Side-chain replacements in a nanobody designed against a cyanobacterial anti-sigma factor antagonist

The target was an anti-sigma factor antagonist from Cyanophyceae.

Target sequence: MDFKLRIRTAETPQGQKLAIVPLEGRFDAKAASEVRQLLQQVLDFGYHNLLIDMSAVTFMDSSGLGVLISALRKCRAAGGNLSLCCVPESVSLVLSLTSMEKVLTCFDDLETGIANFSTASSAR

Starting nanobody, numbered sequentially along the chain: QLQLVESGGGLVQAGGSLRLSCTASGSIFNAGWFRQGPGKEREFVAVITGDDGKTYYVDSVKGRFTISRDNAKNTLYLQMNSLKSEDTAVYYCAAEETEDYIEIYWGKGTRVTVSS

In silico complex, binder last:
Amino acid sequence: MDFKLRIRTAETPQGQKLAIVPLEGRFDAKAASEVRQLLQQVLDFGYHNLLIDMSAVTFMDSSGLGVLISALRKCRAAGGNLSLCCVPESVSLVLSLTSMEKVLTCFDDLETGIANFSTASSAR
Amino acid sequence: QLQLVESGGGLVQAGGSLRLSCTASGSIFNAGWFRQGPGKEREFVAVITGDDGKTYYVDSVKGRFTISRDNAKNTLYLQMNSLKSEDTAVYYCAAEETEDYIEIYWGKGTRVTVSS
């Protein structure tokens, strides 16, 4: 339990701090407020590069998607970025149906997500 | 459990200065100050990162507030100059214990009141 909820840190390829945020269970309206608060705390502590690990997520709806998009915008406003990894098929379907895969970069696994993480400032 | 104790709050006239201190029971990595004004949500004020000492401030305090730390004393400071009535709030110290994972510890807060 605790290991799956622990937010770990790594570095982007450019040497910037990266927060690896594991989510689990249903990412729906009930969970949205809690996840929004968690991500805001991470952002406030200076982590503007977020990799969301969705490997343990079982479901996501529009409420969960809204939290991710809001956090992405905050990251980019601070010169960072937000990406996803390990996106389950059910979540991938939601992203495809809303065309949000064009906005939210998704990596197949955590290692690839760390190695290929790109910030807004480094995209140049 | 990392324990954080704030001090230095009080009543001050607009334009005045205060220095807040936060003493930690052990080593701190990233650390910062947050505040909660009357009827408002708690908001970010300033942070100093543990790895490179970079500082980040909310726009409303830039040029007026300075965050600093004394690692030998496990103490975080917030120098608040040119205080405005809008700065009235309970100020909270917050810190991470280690760089390896994100776990944030909070103090109980110290009250700052800025009178006109």
């Amino acid at each position: 339990m605790d290991f799956k909820l622990r937010i770990r840190t790594a570095e982007t390829p450019q040497g910037q701090k990266l927060a690896i945020v594991p989510l689990e269970g249903r990412f729906d309206a009930k969970a949205a407020s809690e996840v929004r608060q968690l991500l805001q705390q991470v952002l406030d502590f200076g982590y503007h590069n977020l990799l969301i690990d969705m490997s343990a997520v079982t479901f996501m709806d529009s409420s969960g998607l809204g939290v991710l998009i809001s956090a992405l915008r905050k990251c980019r406003a601070a010169g960072g970025n937000l990406s996803l990894c390990c996106v389950p098929e059910s979540v991938s379907l939601v992203l495809s149906l809303t065309s949000m895969e064009k906005v939210l970069t998704c990596f197949d696994d955590l290692e690839t997500g760390i190695a290929n993480f790109s910030t807004a400032s480094s995209a140049r | 459990q990392l324990q954080l104790v704030e001090s230095g709050g009080g009543l001050v006239q607009a334009g005045g200065s205060l220095r807040l201190s936060c003493t930690a029971s052990g080593s701190i990595f990233n650390a910062g100050w947050f505040r909660q004004g009357p009827g408002k949500e708690r908001e970010f004020v300033a942070v100093i990162t543990g790895d490179d000492g970079k500082t980040y401030y909310v726009d409303s305090v830039k040029g007026r507030f300075t965050i600093s730390r004394d690692n030998a004393k496990n103490t975080l400071y917030l120098q608040m100059n040119s205080l405005k009535s809008e700065d009235t709030a309970v100020y909270y110290c917050a810190a991470e214990e280690t760089e390896d994972y994100i776990e944030i510890y909070w103090g109980k807060g110290t009250r700052v009141t800025v009178s006109s």

All structures and outcomes reported here were computed, and none was measured in an experiment.

The first mutant introduced Tyr56Thr and Ile104Met into the starting nanobody, the initial reference. Tyr56 had rested against target His48, and Ile104, in the CDR3 loop, against target Phe45. Predicted affinity was far lower, and no reliable binding mode emerged. A smaller side chain at 56 or a more flexible one at 104 may have loosened the packing.

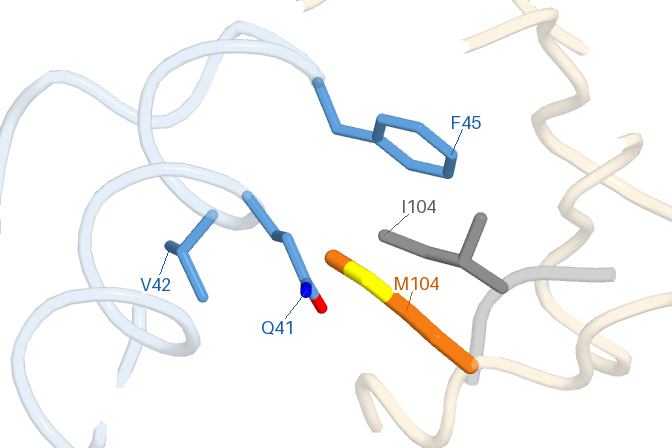
Ile104Met is shown near target Gln41, Val42 and Phe45, with the old side chain gray, the new one orange and target residues blue. Throughout, dashed lines are the polar contacts of just the one model drawn; only those that persist from model to model count as bonds in the text.

Asn30His was paired with Tyr101Val. In the reference, Asn30 of CDR1 lay against target Phe45 and hydrogen-bonded to target Tyr47, while Tyr101 contacted target Arg6. This mutant came out far behind in the prediction and could not be placed with confidence. Histidine may have fitted the asparagine site poorly, and valine offered less surface than an aromatic ring.

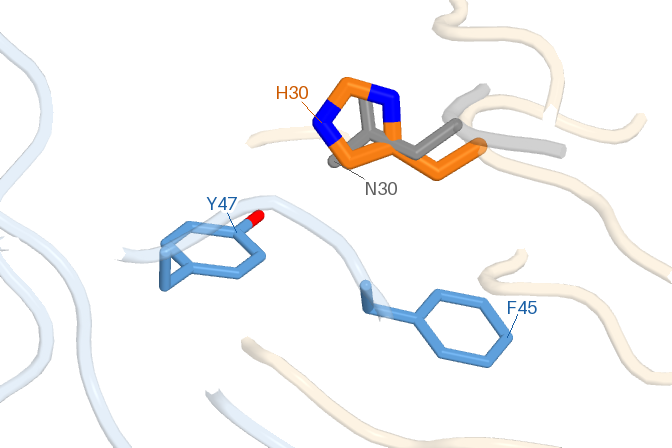
Asn30His is shown beside target Phe45 and Tyr47.

Asp51Gln and Ile102Trp came next. Asp51 of CDR2 had grazed target Lys17, whereas Ile102 had paired its backbone with target Ile7 and nestled among target Ile7, Thr9, Val42 and Tyr47. The mutant was expected to be a much weaker binder. Its position was uncertain, plausibly because tryptophan was too large for that space.

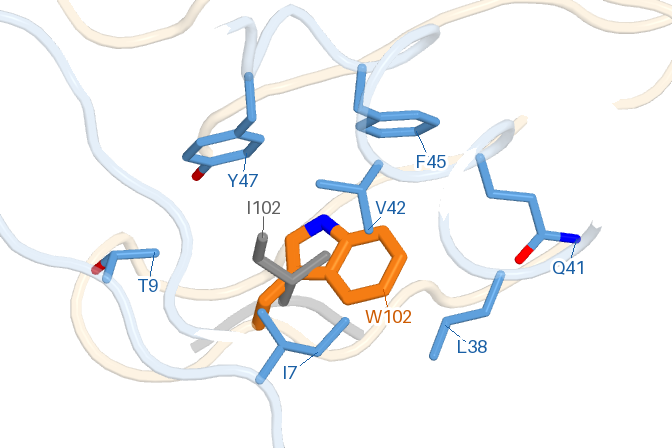
Ile102Trp is shown with target residues including Ile7, Val42, Phe45 and Tyr47.

Ala95Val and Glu99Asp altered an alanine that brushed target Phe45 and a glutamate whose backbone hydrogen-bonded to target Thr9. Predicted affinity fell sharply, leaving no dependable complex. Valine may have crowded the base of CDR3, or aspartate may have changed the loop's preferred shape.

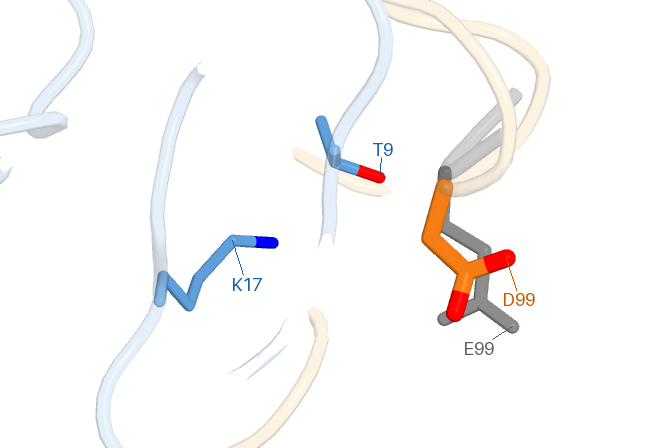
Glu99Asp is shown with target Thr9 and Lys17.

Another mutant combined Asp100Asn with Ile104Glu. Asp100 had lightly touched target Arg8 and Thr9, and Ile104 had leaned on target Phe45. The pair finished far behind in the prediction, without a trustworthy pose. A charge beside the nonpolar phenylalanine ring was a likely cost, although that replacement was not tested alone.

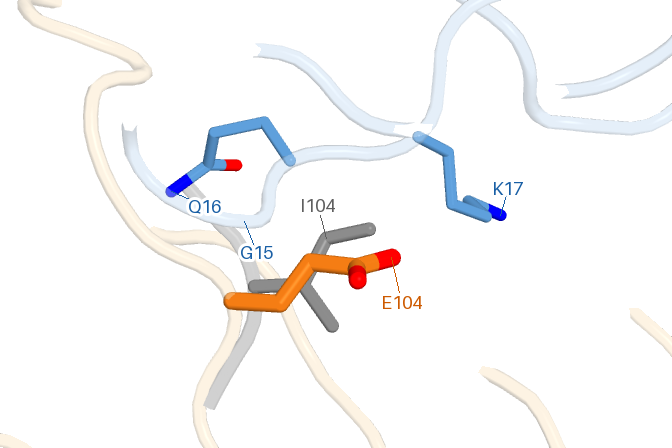
Ile104Glu is shown with target Gly15, Gln16 and Lys17, the old binder overlaid on the new pose.

Asp51Glu and Ile102Leu kept the charge near target Lys17 and the side-chain volume between target Ile7 and Tyr47. A much weaker binder was predicted, with no settled orientation. Leucine branches farther from the backbone than isoleucine, so shape may have mattered at 102, though the longer acid at 51 could also have contributed.

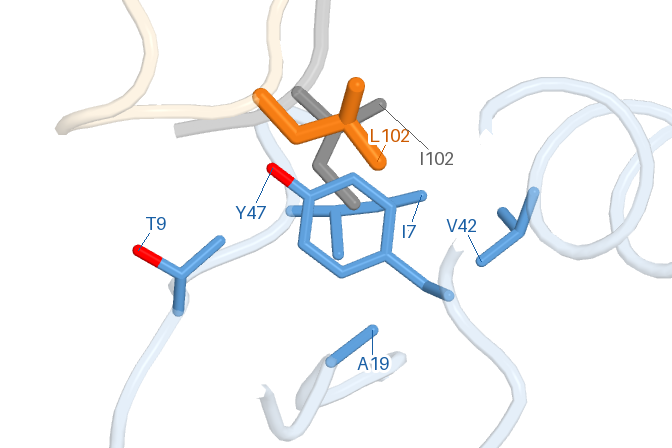
Ile102Leu is shown among target Ile7, Thr9, Ala19, Val42 and Tyr47.

Thr98Asp changed a single CDR3 residue that had no persistent contact with the target. Predicted affinity was essentially unchanged, and the starting design remained the reference. Asp98 did not engage the target either. Binder Asp100 gained a backbone pairing with target Thr9, and binder Ile102 reached target Ala19, without evident benefit.

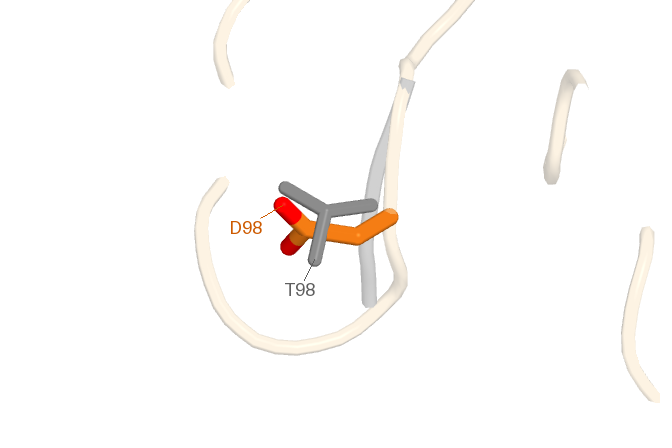
Thr98Asp is shown with no target residue close enough to draw.

Ala94Phe and Ala95Leu enlarged neighboring residues at the base of CDR3, the first seated against target Phe45 and the second just reaching it. The mutant trailed the reference by a wide margin in the prediction. No credible complex formed, which suggested too little room for one or both larger side chains.

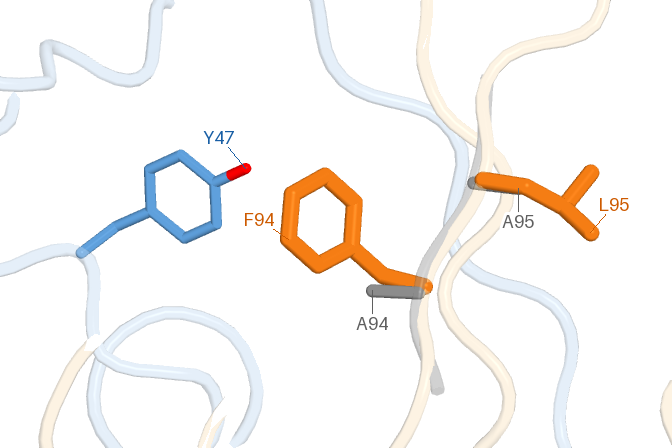
Ala94Phe and Ala95Leu are shown with target Tyr47, the old binder superimposed on the new pose.

Thr49Leu in CDR2 was combined with Glu97Asp in CDR3. Neither original residue had touched the target consistently. Predicted affinity was higher, and this mutant became the reference. Leu49 lightly contacted target Phe45 and Gly46, Asp97 had no steady partner, and the backbone of binder Asp100 gained hydrogen bonding to target Thr9. Added nonpolar surface or a better-seated loop could have explained the gain.

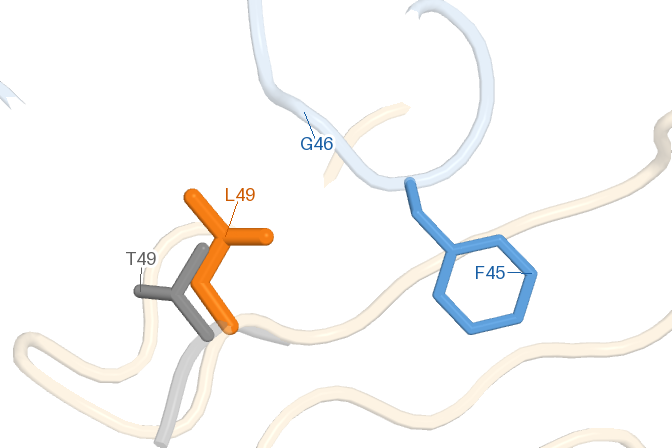
Thr49Leu is shown next to target Phe45 and Gly46.

On this background, Leu49Tyr replaced the leucine that skimmed target Phe45 and Gly46, and Tyr101Phe removed the hydroxyl from the ring lying on target Arg6. The result was expected to be a far weaker binder. Tyr49 kept the light contacts, and Phe101 lay against target Arg6 and Arg8. Binder Trp106 met target Gln41, while binder Val47 lost target Phe45. That loss hinted at a shifted fit, but the contacts did not explain so large a drop.

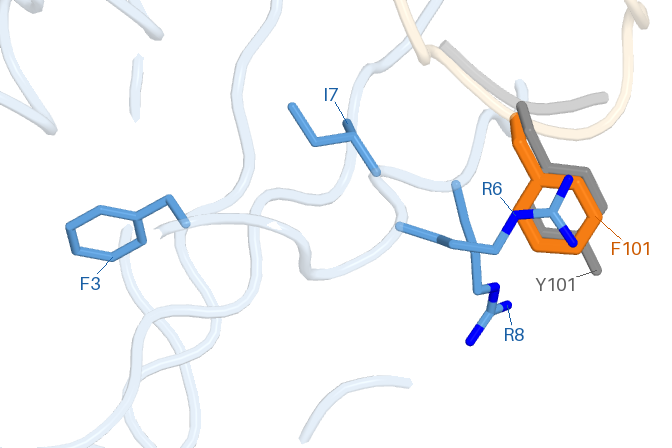
Tyr101Phe is shown with target Phe3, Arg6, Ile7 and Arg8.

Ala94Phe was then paired with Glu99Trp. Ala94 had adjoined target Phe45, and Glu99 in this reference had a salt bridge to target Lys17 as well as its backbone bond to target Thr9. Computed affinity was much lower, and the binding mode was unresolved. Crowding at 94 would fit both mutants carrying phenylalanine there, although a bulky tryptophan could also have disturbed the loop.

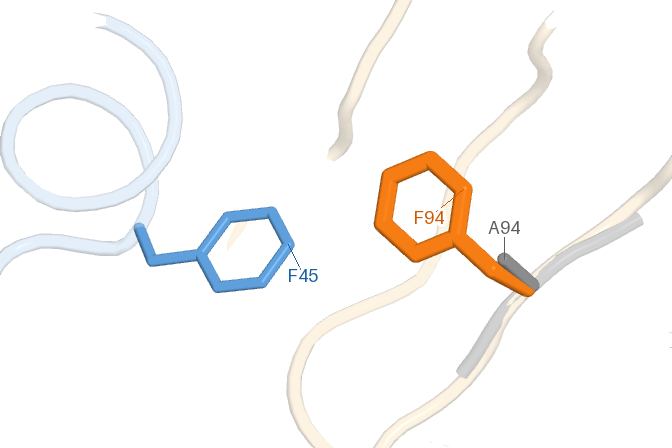
Ala94Phe is shown with target Phe45, the old binder laid over the new pose.

Glu96Met and Ile104His both involved residues that contacted target Phe45. Glu96 had also packed against and hydrogen-bonded to target Tyr47, and Ile104 had touched target Gln41. The prediction put this mutant far behind and gave it no reliable placement. The more polar histidine may have covered the target helix poorly, but its effect could not be separated from that of methionine.

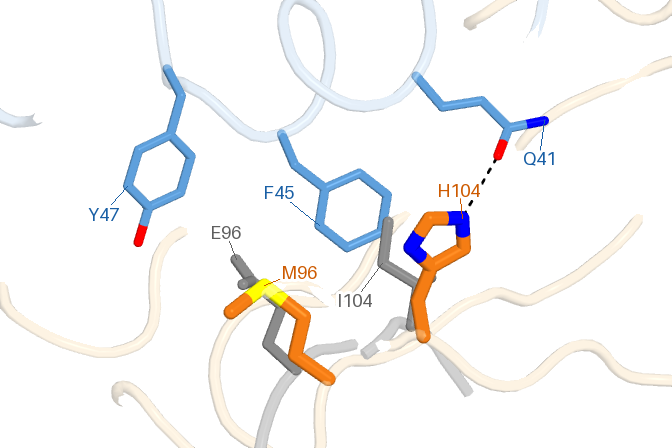
Glu96Met and Ile104His are shown with target Gln41, Phe45 and Tyr47.

Glu96Gln and Glu99Pro removed two negative charges, one beside target Phe45 and Tyr47 and the other paired with target Lys17. This mutant was expected to be a stronger binder and was adopted as the reference. Gln96 kept the packing and hydrogen bond with target Tyr47 but left Phe45. Pro99 retained the backbone bond to target Thr9 without the salt bridge. A neutral amide may have been easier to bury, or proline may have stiffened the loop in a useful shape.

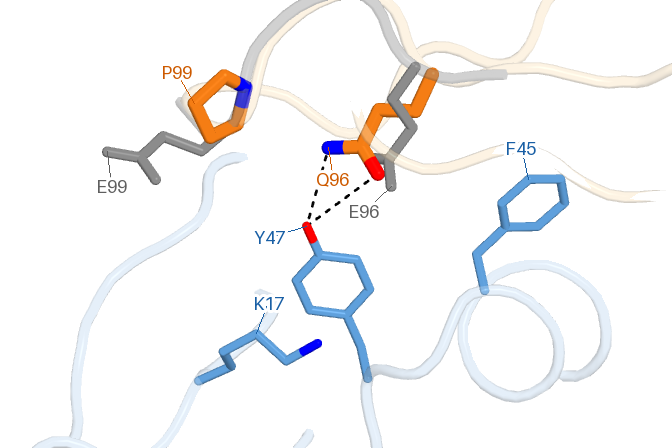
Glu96Gln and Glu99Pro are shown with target Lys17, Phe45 and Tyr47.

Gln96Leu exchanged the amide bonded to target Tyr47 for a hydrocarbon side chain. It came out about level in the prediction, so glutamine was kept. Leu96 rested on target Phe45 instead. Binder Asp51 and Tyr56 gained packing against target Lys17 and His48, respectively, and binder Ile102 lost target Ala19. The new packing apparently offset the missing hydrogen bond.

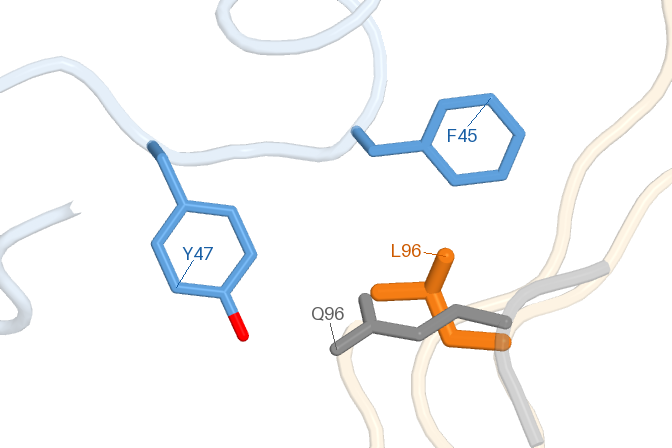
Gln96Leu is shown near target Phe45 and Tyr47.

Asn30Asp was tested with Tyr101Ile. In the reference, Asn30 hydrogen-bonded to the backbone of target Phe45, and Tyr101 lay across target Arg6 and Arg8. Predicted affinity dropped steeply, with no well-defined complex. Aspartate cannot ordinarily donate a hydrogen bond to a backbone carbonyl, which offered one explanation, and loss of the ring at 101 offered another.

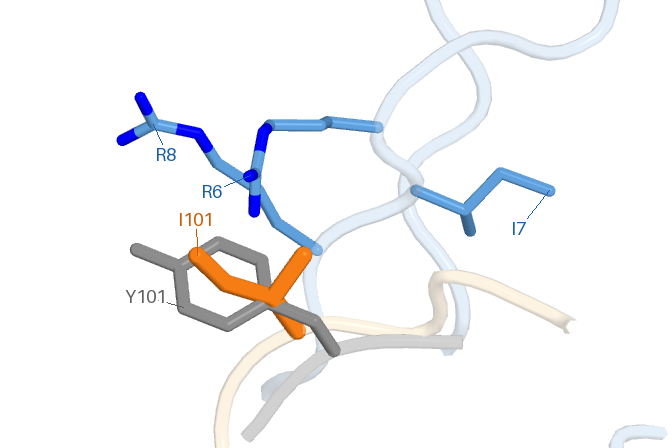
Tyr101Ile is shown alongside target Arg6, Ile7 and Arg8.

Thr98Asp was next made alone in the current reference, where Thr98 still lacked a lasting target contact. The mutant came out ahead in the prediction and became the reference. Asp98 formed no steady contact, so the interface gave no direct explanation. Because the same replacement had been neutral earlier, it may have favored a loop shape that depended on the intervening changes, such as the adjacent Pro99.

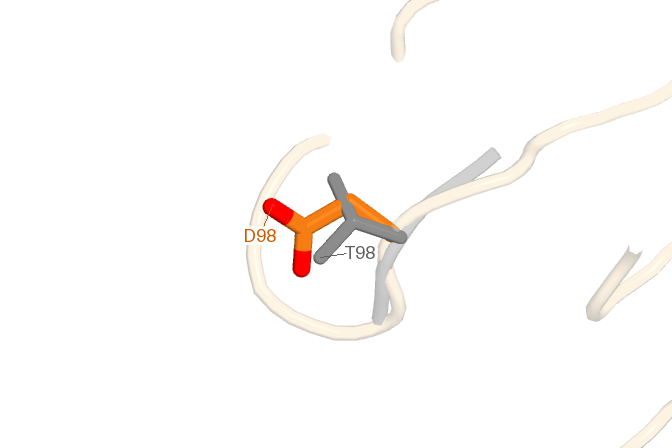
Thr98Asp is shown without target residues, none being near enough to include.

Asp51Thr and Ile102Val followed. Asp51 had formed a salt bridge with target Lys17, and Ile102 had contacted target Ile7, Thr9, Ala19 and Tyr47. Predicted affinity stayed about the same, and the reference was retained. Thr51 only grazed the lysine, while Val102 kept the backbone pairing with target Ile7 and packed against target Ile7 and Tyr47. Valine shares isoleucine's strand-favoring beta branch, which may explain why this mutant held its pose when those with leucine or tryptophan had not.

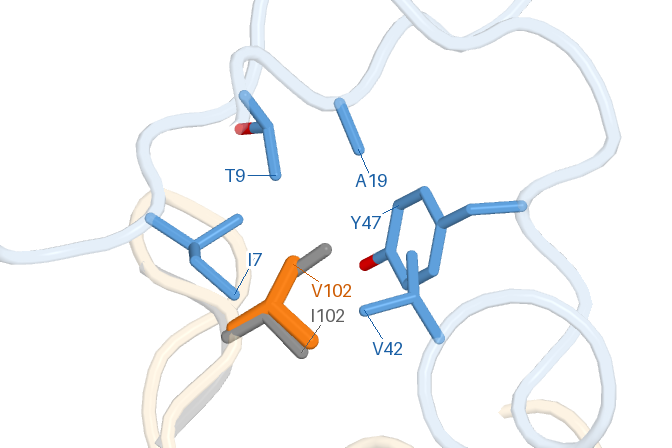
Ile102Val is shown amid target Ile7, Thr9, Ala19, Val42 and Tyr47.

Asp100Asn and Tyr101Ile changed a residue bonded through its backbone to target Thr9 and the ring spanning target Arg6 and Arg8. A weaker binder was predicted. Both new residues preserved those contacts, and binder Tyr56 and Ala94 gained packing on target His48 and Phe45, respectively. The contacts thus did not account for the decline, though losing a negative charge or an aromatic face near the arginines might have.

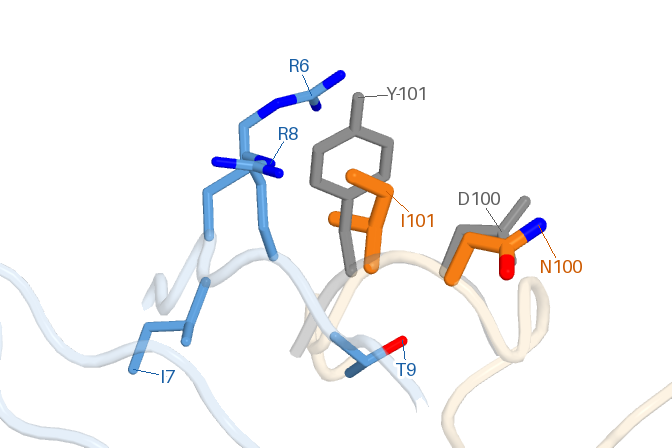
Tyr101Ile and Asp100Asn are shown with target Arg6, Ile7, Arg8 and Thr9.

Asp100His was combined with Ile104Ala. Asp100 had paired with target Thr9, and Ile104 had covered target Gln41 and Phe45. This mutant fell far behind in the prediction and had no convincing pose. Alanine was probably too short to cover the helix, and histidine may have added a penalty near the basic target strand.

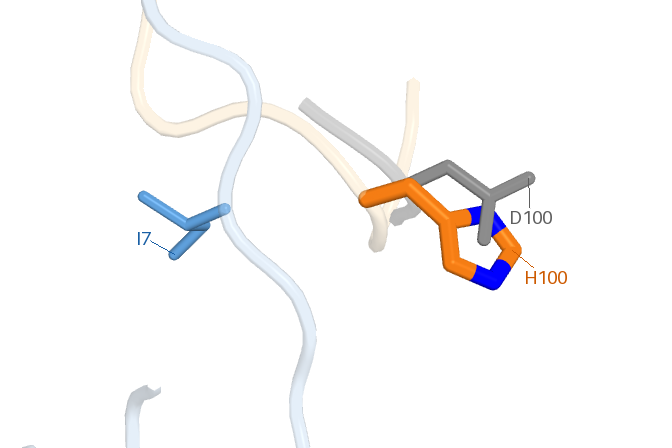
Asp100His is shown with target Ile7, the old binder aligned onto the new pose.

The best design of the series carried Thr49Leu, Glu96Gln, Glu97Asp, Thr98Asp and Glu99Pro. Its predicted affinity was far higher than that of the starting nanobody, and its interface was modelled with confidence.

Final sequence: QLQLVESGGGLVQAGGSLRLSCTASGSIFNAGWFRQGPGKEREFVAVILGDDGKTYYVDSVKGRFTISRDNAKNTLYLQMNSLKSEDTAVYYCAAQDDPDYIEIYWGKGTRVTVSS

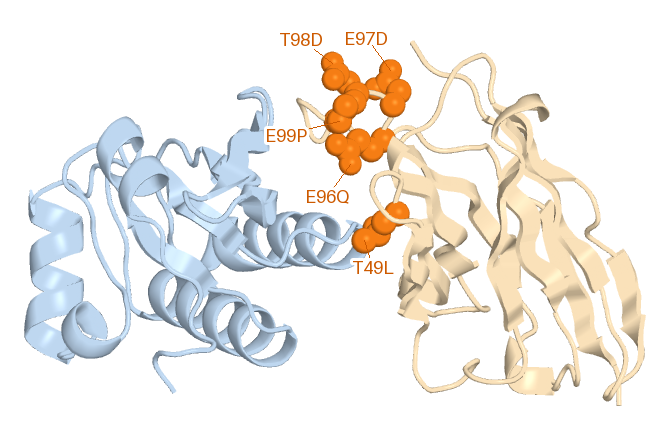
The whole final complex is shown with the target pale blue, the binder pale orange and the side chains that differ from the start as orange spheres.

Overall, the predictions favored a binder that ran CDR3 along target Arg6 to Thr9 and surrounded target Phe45 with nonpolar side chains. The backbones of binder Pro99, Asp100 and Ile102 supplied the hydrogen bonds to that target segment. A beta-branched isoleucine or valine suited position 102, while binder Tyr101 lay on target Arg6 and Arg8 and binder Glu103 formed a salt bridge with target Arg6. Binder Phe34, Val47 and Ile104 enclosed target Phe45, flanked by binder Phe44 on target Asp44 and binder Leu49 on target Gly46.

The amides of binder Asn30 and Gln96 hydrogen-bonded to target Tyr47, although leucine served about equally at 96. The favored loop also carried aspartates at 97 and 98 that made no steady target contact, and salt bridges to target Lys17 appeared dispensable. The predictions disfavored mutants with larger residues at binder positions 94 or 95, tyrosine at 49, leucine or tryptophan at 102, or any tested replacement of Asn30, Asp100, Tyr101 or Ile104. All of these cautions came from paired replacements, so the cost of each individual change remained an inference.